The binder covered a surface of the toxin RelG, from Actinomycetes, made up of the N-terminal loop, the strand that follows it and an adjoining helical region. The binder was a nanobody, numbered here sequentially along its chain, as is the target.

Target: MTSNEPYQVRFQSAARRAISQRLPESVAAAVLEFCAGTLAANPYRVGRCLFGPLTGCHGARRGTYRIIYRIEENTHTVHVLDVDHRADIYRSS

Starting nanobody: QVQLVESGGGLVQAGGSLRLSCAASGFTLSNAITHWYRQAPGKEREWVAAIGSSGSFIHYADSVKGRFTISRDNAKNTVYLQMNSLKPEDTAVYYCNVLKFTIRRLGEDYWGQGTQVTVSS

The two are predicted to dock like this:
């Protein structure tokens, strides 16, 4: 009946800190645009299931950053858990 | 102060058309998902249509697909719902909802007061 309804989007503490403090402002704005757009529209399509310690989560690429999220179907909600550098191996290892 | 104001409701004969407006003040419709919901007396609120940030998506409930069109005018900071081929079953109070994201505030829901749509046989 409401299968096309976009997901609600919520941000966990690590994602909130990344958006408000760590990320360059232009990147933070792009992340929010993605969250208010294609992520909310179809979170299964815009990212991939993750494995290992992140089992149950998804990752979506946005330039040099990766948005980590979990889909909660019971509440029709995407929980954005973190935003990290997908190519930041040499900086954060 | 943030406000959403719906307008354009009224009484119309079956088969007729109405255009609803949702005008935002105190914030812009960027980085936001705008929804239309409706609620008939004694029924649960029903999602009708949504438009994503920057034209990223437009989605409709199955019951209104092909008859209703959601659109945005960024210059007027307004979202519209064009309702064609109206049926008595479309009778409801229509509500605008905006889920807004800013760097300071991540996910705030804003609701309008609602506008009555009545479709007579």

Every structure and binding outcome here was computed rather than measured. Each mutant of the nanobody was built on the best design so far, the incumbent, and compared with it.

## Mutant 1: F57V/F101M

Phe57 in CDR2 lay against the target's Pro6, Gly37 and Ala41, and Phe101 in CDR3 against its Val9, Phe11, Leu32 and Ala36. F57V/F101M greatly weakened the predicted association, and no reliable pose emerged. Removing two rings probably stripped away too much nonpolar contact, though either mutation might have been responsible.

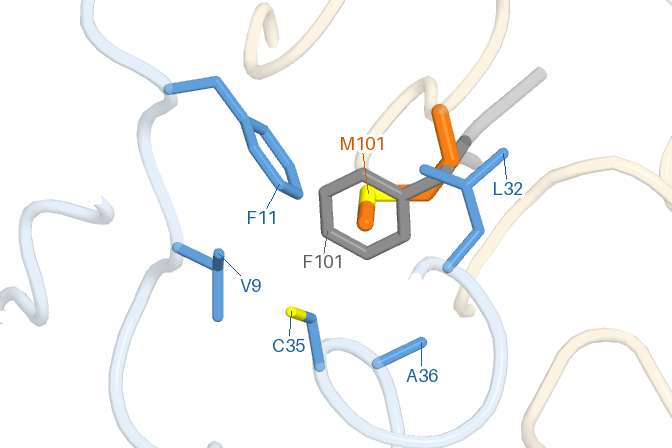
F101M beside the target's Val9, Phe11, Leu32, Cys35 and Ala36, with the old side chain gray, the new one orange and target residues blue. Dashes in these pictures mark polar contacts in a single prediction; the text goes by what most predictions agree on, which may be fewer bonds.

## Mutant 2: L99M

Leu99 in CDR3 only grazed the target's Gln8, Val9 and Arg10. The computed consequence of L99M was a large loss in complex formation, with no dependable pose. Such faint contacts do not explain this; the branched leucine may have supported the loop itself.

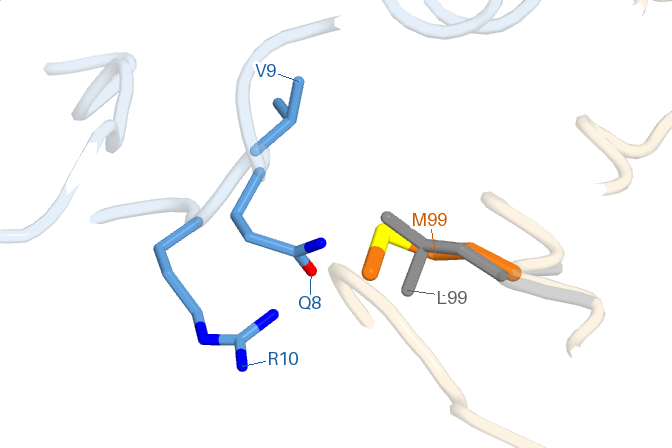
L99M, superposed on the incumbent's pose, near the target's Gln8, Val9 and Arg10.

## Mutant 3: S53M/F101I

Ser53 in CDR2 hydrogen-bonded to the target's Glu33 and, backbone to backbone, to its Ala36, while Phe101 covered the nonpolar patch around its Phe11. S53M/F101I gave a severely compromised predicted affinity, and the binder found no convincing placement. Methionine lacks serine's hydroxyl and needs more room, but the missing ring could also have mattered.

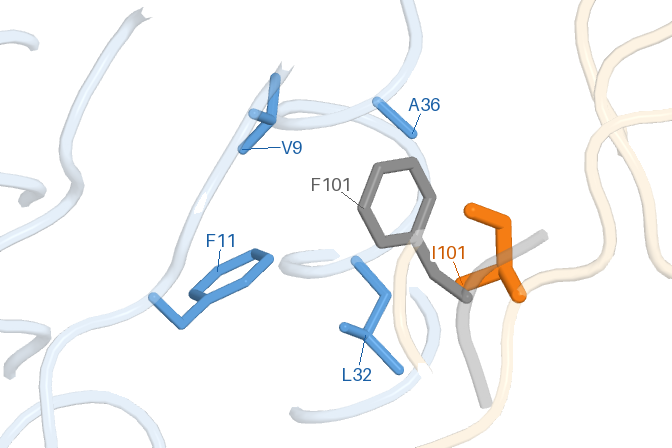
F101I with the target's Val9, Phe11, Leu32 and Ala36.

## Mutant 4: L106R

Leu106 in CDR3 nestled among the target's Phe11, Arg16, Ile19 and Leu32. Swapping in L106R left a far weaker predicted binder with no trustworthy pose. The likely reason was a positive charge forced into a largely hydrophobic site, next to the target's own arginine.

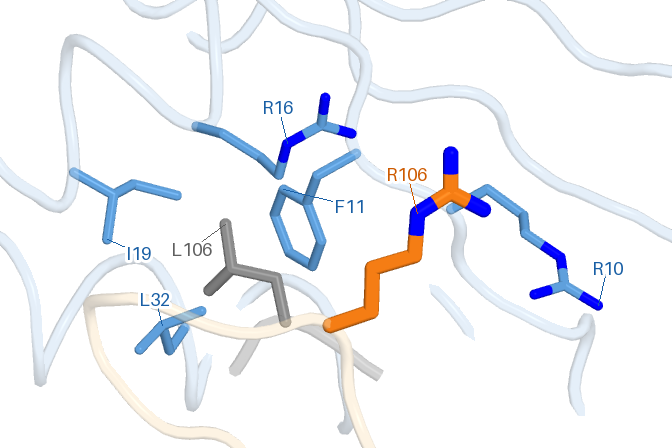
L106R with the target's Arg10, Phe11, Arg16, Ile19 and Leu32.

## Mutant 5: S54A/F101Y

Ser54 in CDR2 hydrogen-bonded to the target's Glu33, and Phe101 rested on its Val9, Phe11, Leu32 and Ala36. S54A/F101Y made the modelled interaction stronger and became the incumbent.

Tyr101 kept all four contacts and added a hydrogen bond to the backbone of the target's Val9. Ala54 only brushed Glu33, and the binder's Ile103 left the target's Ser20. A ring with an added polar anchor plausibly helped, although the two mutations were not separated.

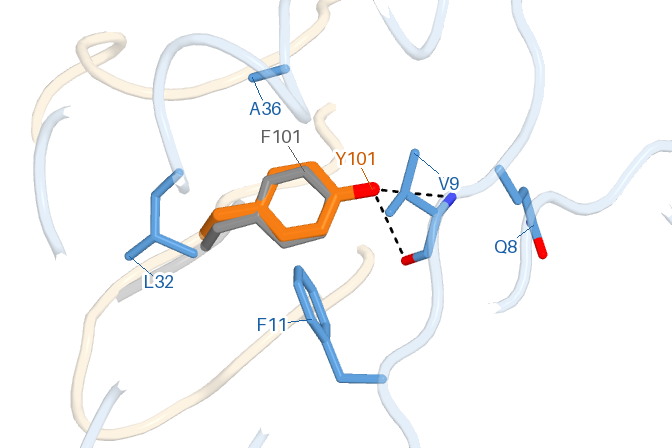
F101Y with the target's Gln8, Val9, Phe11, Leu32 and Ala36.

## Mutant 6: G107Y

Gly107 in CDR3 had no lasting contact with the target. The G107Y variant showed better predicted binding and was carried forward.

The pose shifted. Tyr107 took over the target's Val9, Phe11, Leu32 and Ala36 and hydrogen-bonded to the backbone of the last two. Tyr101 now lay against the target's Leu32 and Glu33, hydrogen-bonding to the latter, and Phe57 reached its Thr38. The binder's His35 and Ala50 lost the target's Pro6, and Tyr37 lost its bond to Glu5. Engaging a second tyrosine, able both to cover nonpolar surface and to bond with backbone, apparently outweighed those losses.

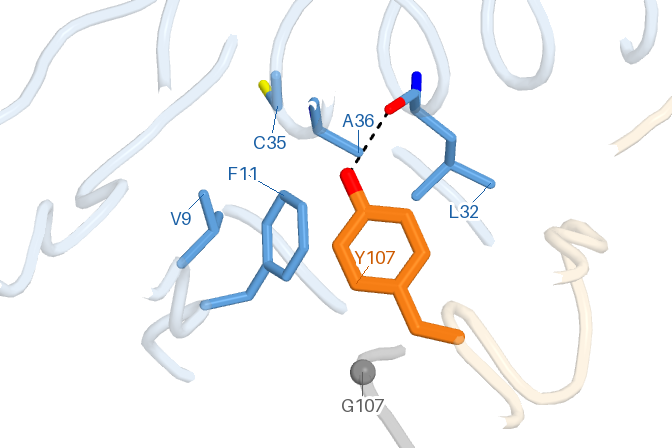
G107Y with the target's Val9, Phe11, Leu32, Cys35 and Ala36.

## Mutant 7: H59N

His59 in CDR2 hydrogen-bonded to the backbone of the target's Asn4 and touched that residue, Pro6 and Ala41. H59N weakened the predicted association. Asn59 retained only a glancing contact with Ala41, suggesting that the smaller amide could not bridge the N-terminal loop and helix as the imidazole had.

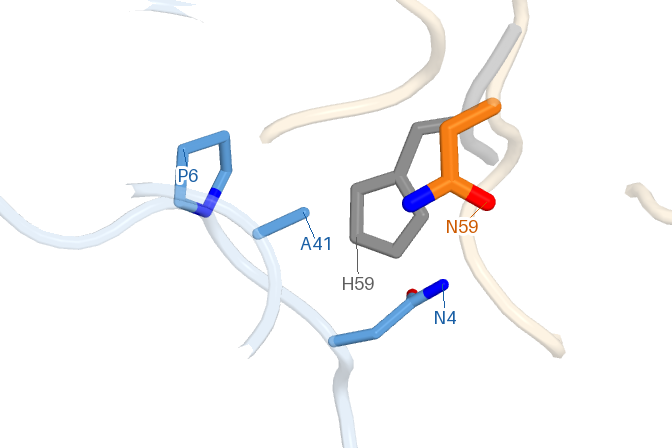
H59N with the target's Asn4, Pro6 and Ala41.

## Mutant 8: Y101R

Tyr101 leaned on the target's Leu32 and Glu33, with a hydrogen bond to the glutamate. For Y101R the prediction was a large loss in complex formation, without a settled pose. Arginine might have paired with Glu33, but a flexible, charged side chain was probably poor cover for Leu32.

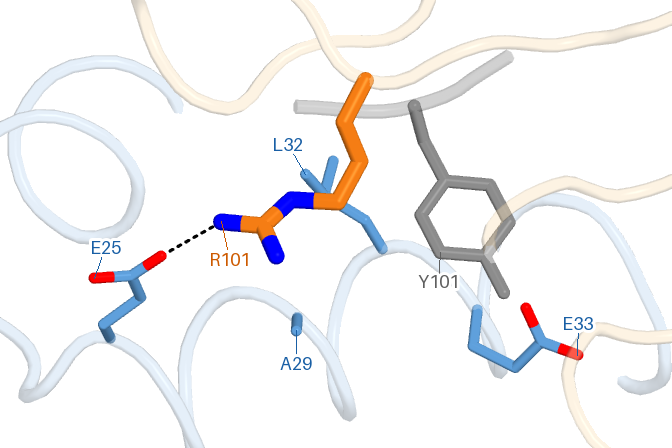
Y101R with the target's Glu25, Ala29, Leu32 and Glu33.

## Mutant 9: Y101D/L106F

Tyr101 still met the target's Leu32 and Glu33, and Leu106 its Phe11, Arg16, Ile19 and Leu32. Y101D/L106F gave a badly compromised computed affinity and no credible pose. Aspartate may have repelled Glu33, phenylalanine may have overfilled the leucine's site, or both.

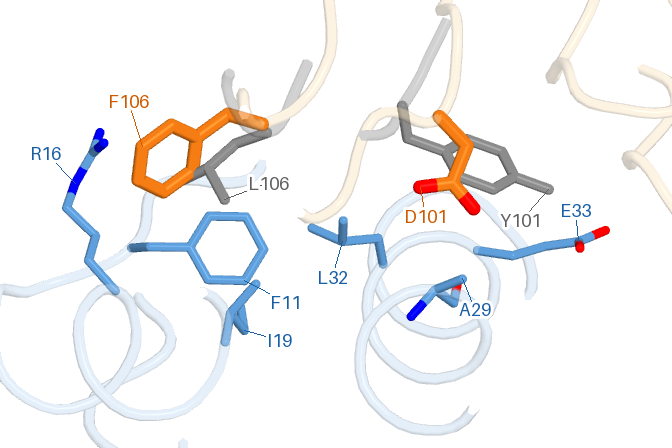
Y101D/L106F, superposed on the incumbent's pose, with the target's Phe11, Arg16, Ile19, Ala29, Leu32 and Glu33.

## Mutant 10: Y101I

This mutation removed the tyrosine ring lying on the target's Leu32 and Glu33, along with its hydrogen bond. Swapping in Y101I left about an equally good predicted binder, and the incumbent stayed.

Ile101 contacted the target's Ala29, Leu32 and Glu33. The binder's Ile33 and Ser56 picked up Glu33, the latter by a hydrogen bond, while Phe57 lost Thr38 and Ala41 and His59 lost its bond to Asn4. In this pose, uncharged bulk at position 101 seemed to matter more than the hydroxyl.

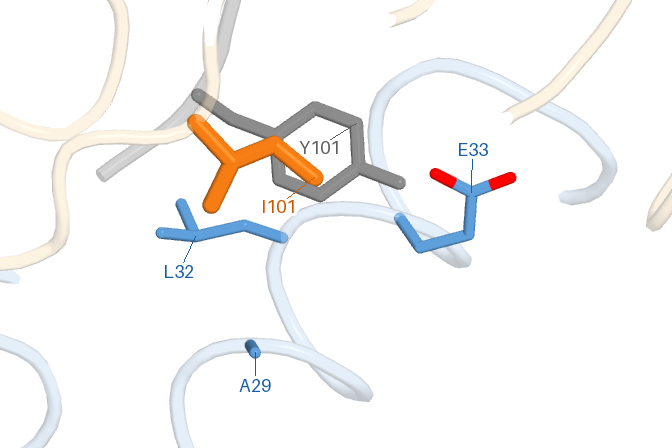
Y101I with the target's Ala29, Leu32 and Glu33.

## Mutant 11: H59F/I103L

His59 bridged the target's Asn4, Pro6 and Ala41, and Ile103 in CDR3 touched its Glu25 and Ala28. H59F/I103L made the modelled interaction weaker.

Phe59 lay on the target's Thr38 and Ala41, which Phe57 lost, and made no bond to Asn4. Leu103 kept only Glu25, and Ser56 gained a bond to Glu33. As with H59N, losing the link to the N-terminal loop was a plausible cause, though the second mutation left this uncertain.

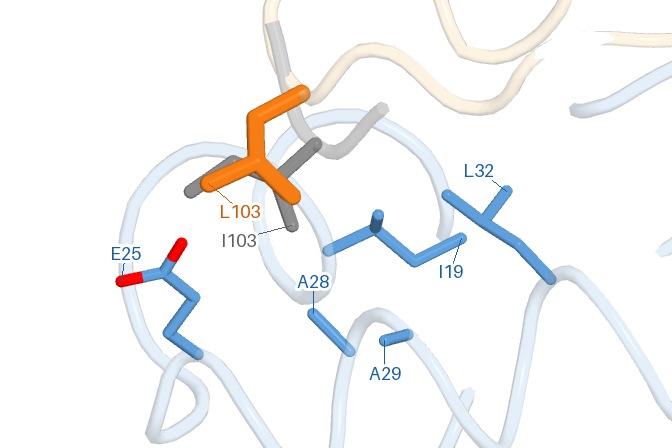
I103L with the target's Ile19, Glu25, Ala28, Ala29 and Leu32.

## Mutant 12: S56T/I103L

Ser56 in CDR2 made no persistent contact, while Ile103 touched the target's Glu25 and Ala28. The S56T/I103L variant showed better predicted binding and became the incumbent.

Thr56 stayed clear of the target, and Leu103 again met only Glu25. The gains lay in the framework, where Glu46 and Trp47 reached the target's Thr2 and Asp62 its Ser3, although His59 packed less against Asn4. A subtle repositioning may have been responsible, but neither mutation could be credited alone. The result also made Phe59 the likelier liability in the previous mutant.

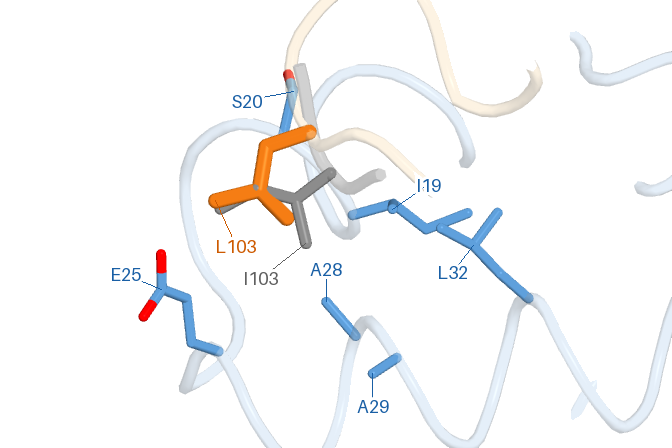
I103L with the target's Ile19, Ser20, Glu25, Ala28, Ala29 and Leu32.

## Mutant 13: L99D/T102S

In CDR3, Leu99 now had no regular target contact, and Thr102 only skimmed the target's Leu32. L99D/T102S sharply weakened the predicted association.

Asp99 and Ser102 made much the same minimal contact, and Leu103 gained the target's Ala28, but the framework let go of its Thr2 and Ser3. Together with L99M, this hinted at a structural role for Leu99, without clearing T102S.

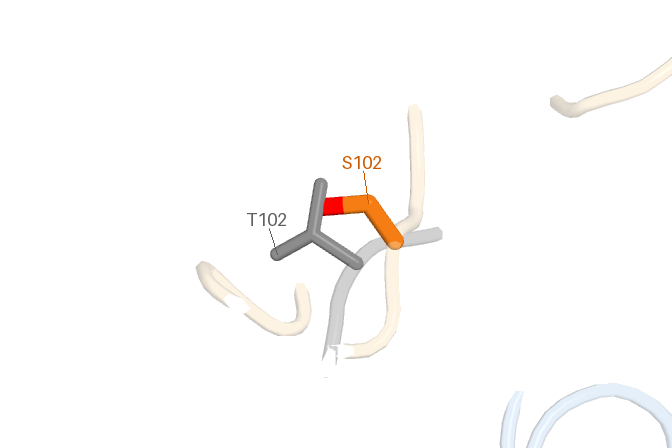
T102S, with no target residue close enough to be drawn.

## Mutant 14: N31S/K100I

Asn31 in CDR1 grazed the target's Ala29, and Lys100 in CDR3 made no sustained contact. The computed effect of N31S/K100I on complex formation was a large loss.

Neither new residue engaged the target. Glu46 and Trp47 lost the target's Thr2, and Phe57 its Thr38. These changes hardly accounted for so large a drop; altered loop shape was one possibility.

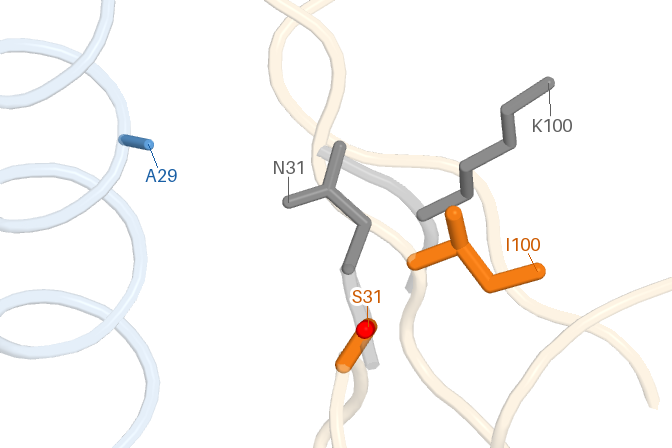
N31S/K100I with the target's Ala29.

## Mutant 15: S53R/L103F

Ser53 now hydrogen-bonded to the target's Glu33 through both backbone and side chain, and Leu103 rested on its Glu25. S53R/L103F gave a heavily compromised predicted affinity, with no reliable placement. Despite its complementary charge, arginine may have been too large for so close an approach to Glu33, and the ring at 103 may have contributed.

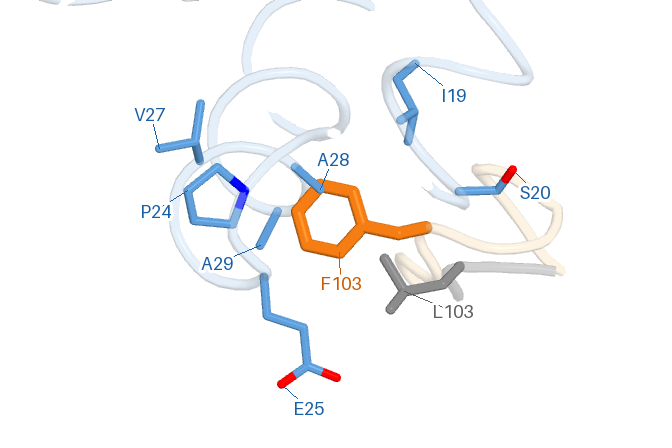
L103F, superposed on the incumbent's pose, with the target's Ile19, Ser20, Pro24, Glu25, Val27, Ala28 and Ala29.

## Mutant 16: I33V/L103F

The binder's Ile33, in CDR1, sat against the target's Ala36, and Leu103 against its Glu25. Swapping in I33V/L103F left a much weaker predicted binder.

Val33 kept Ala36, Phe103 touched Glu25 and Ala28, and Thr56 gained a hydrogen bond to the target's Glu33. However, Glu46 and Trp47 lost Thr2, and His59 lost Pro6. The larger ring or the shorter valine may have tilted the binder away from the N-terminal loop.

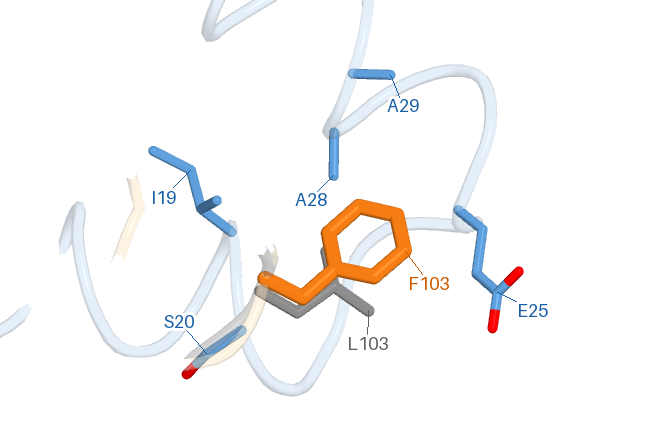
L103F with the target's Ile19, Ser20, Glu25, Ala28 and Ala29.

## Mutant 17: S53F/L103Y

Ser53 held the target's Glu33 by two hydrogen bonds, and Leu103 contacted its Glu25. S53F/L103Y made the modelled interaction far weaker, and no dependable pose remained. Crowding at either site was plausible, and phenylalanine could not replace the serine's side-chain bond.

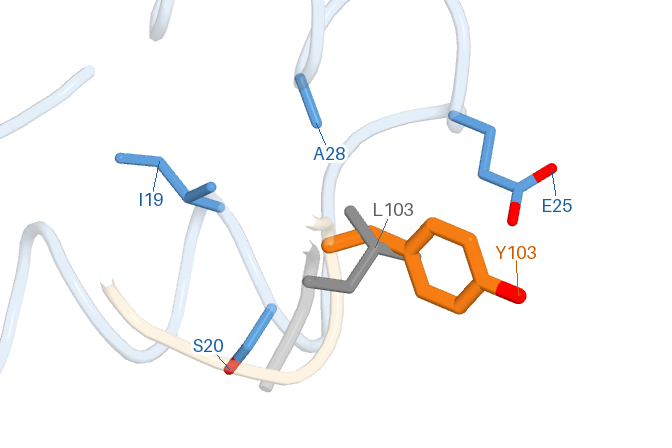
L103Y, superposed on the incumbent's pose, with the target's Ile19, Ser20, Glu25 and Ala28.

## The final design

The best design was mutant 12, carrying S54A/S56T/F101Y/I103L/G107Y. It was predicted to bind far better than the starting nanobody, with a confidently modelled interface.

Final nanobody: QVQLVESGGGLVQAGGSLRLSCAASGFTLSNAITHWYRQAPGKEREWVAAIGSAGTFIHYADSVKGRFTISRDNAKNTVYLQMNSLKPEDTAVYYCNVLKYTLRRLYEDYWGQGTQVTVSS

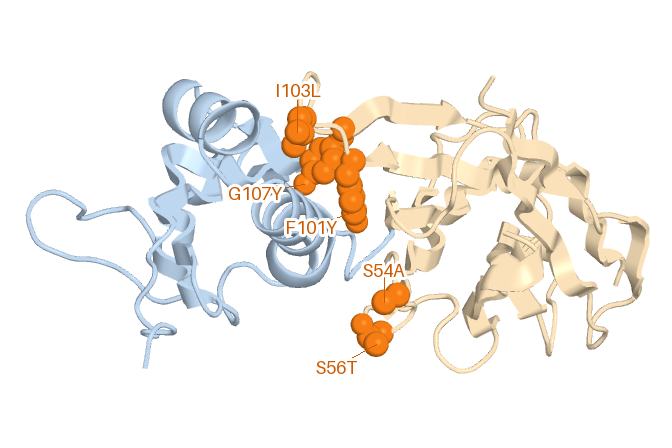
The whole final complex, with the target pale blue, the binder pale orange and side chains differing from the start as orange spheres.

## What RelG wants from a binder

The predictions favored hydrophobic cover from CDR3 over the target's Phe11, Ile19, Leu32 and Ala36. Tyr107, the only gain traced to a single mutation, combined such cover with backbone hydrogen bonds, and Leu106 filled the site beside the target's Arg16. Position 101 suited a bulky, uncharged residue, either tyrosine or, in the shifted pose, isoleucine. Position 103 fared best with leucine or isoleucine.

Elsewhere, the models favored a small, hydrogen-bonding Ser53 against the target's Glu33, Ile33 on its Ala36, and the Phe57 ring over its Gly37, Thr38 and Ala41. His59 and the framework residues Glu46, Trp47, Tyr60 and Asp62 held the target's N-terminal loop from Thr2 to Pro6.

The predictions argued against charge at 101 or 106 and against replacing His59 or Leu99. Large residues at 53 and aromatics at 103 also fared badly, though they were only tried alongside other mutations. Even positions with little target contact, such as 31, 100 and 102, could not be assumed free to change.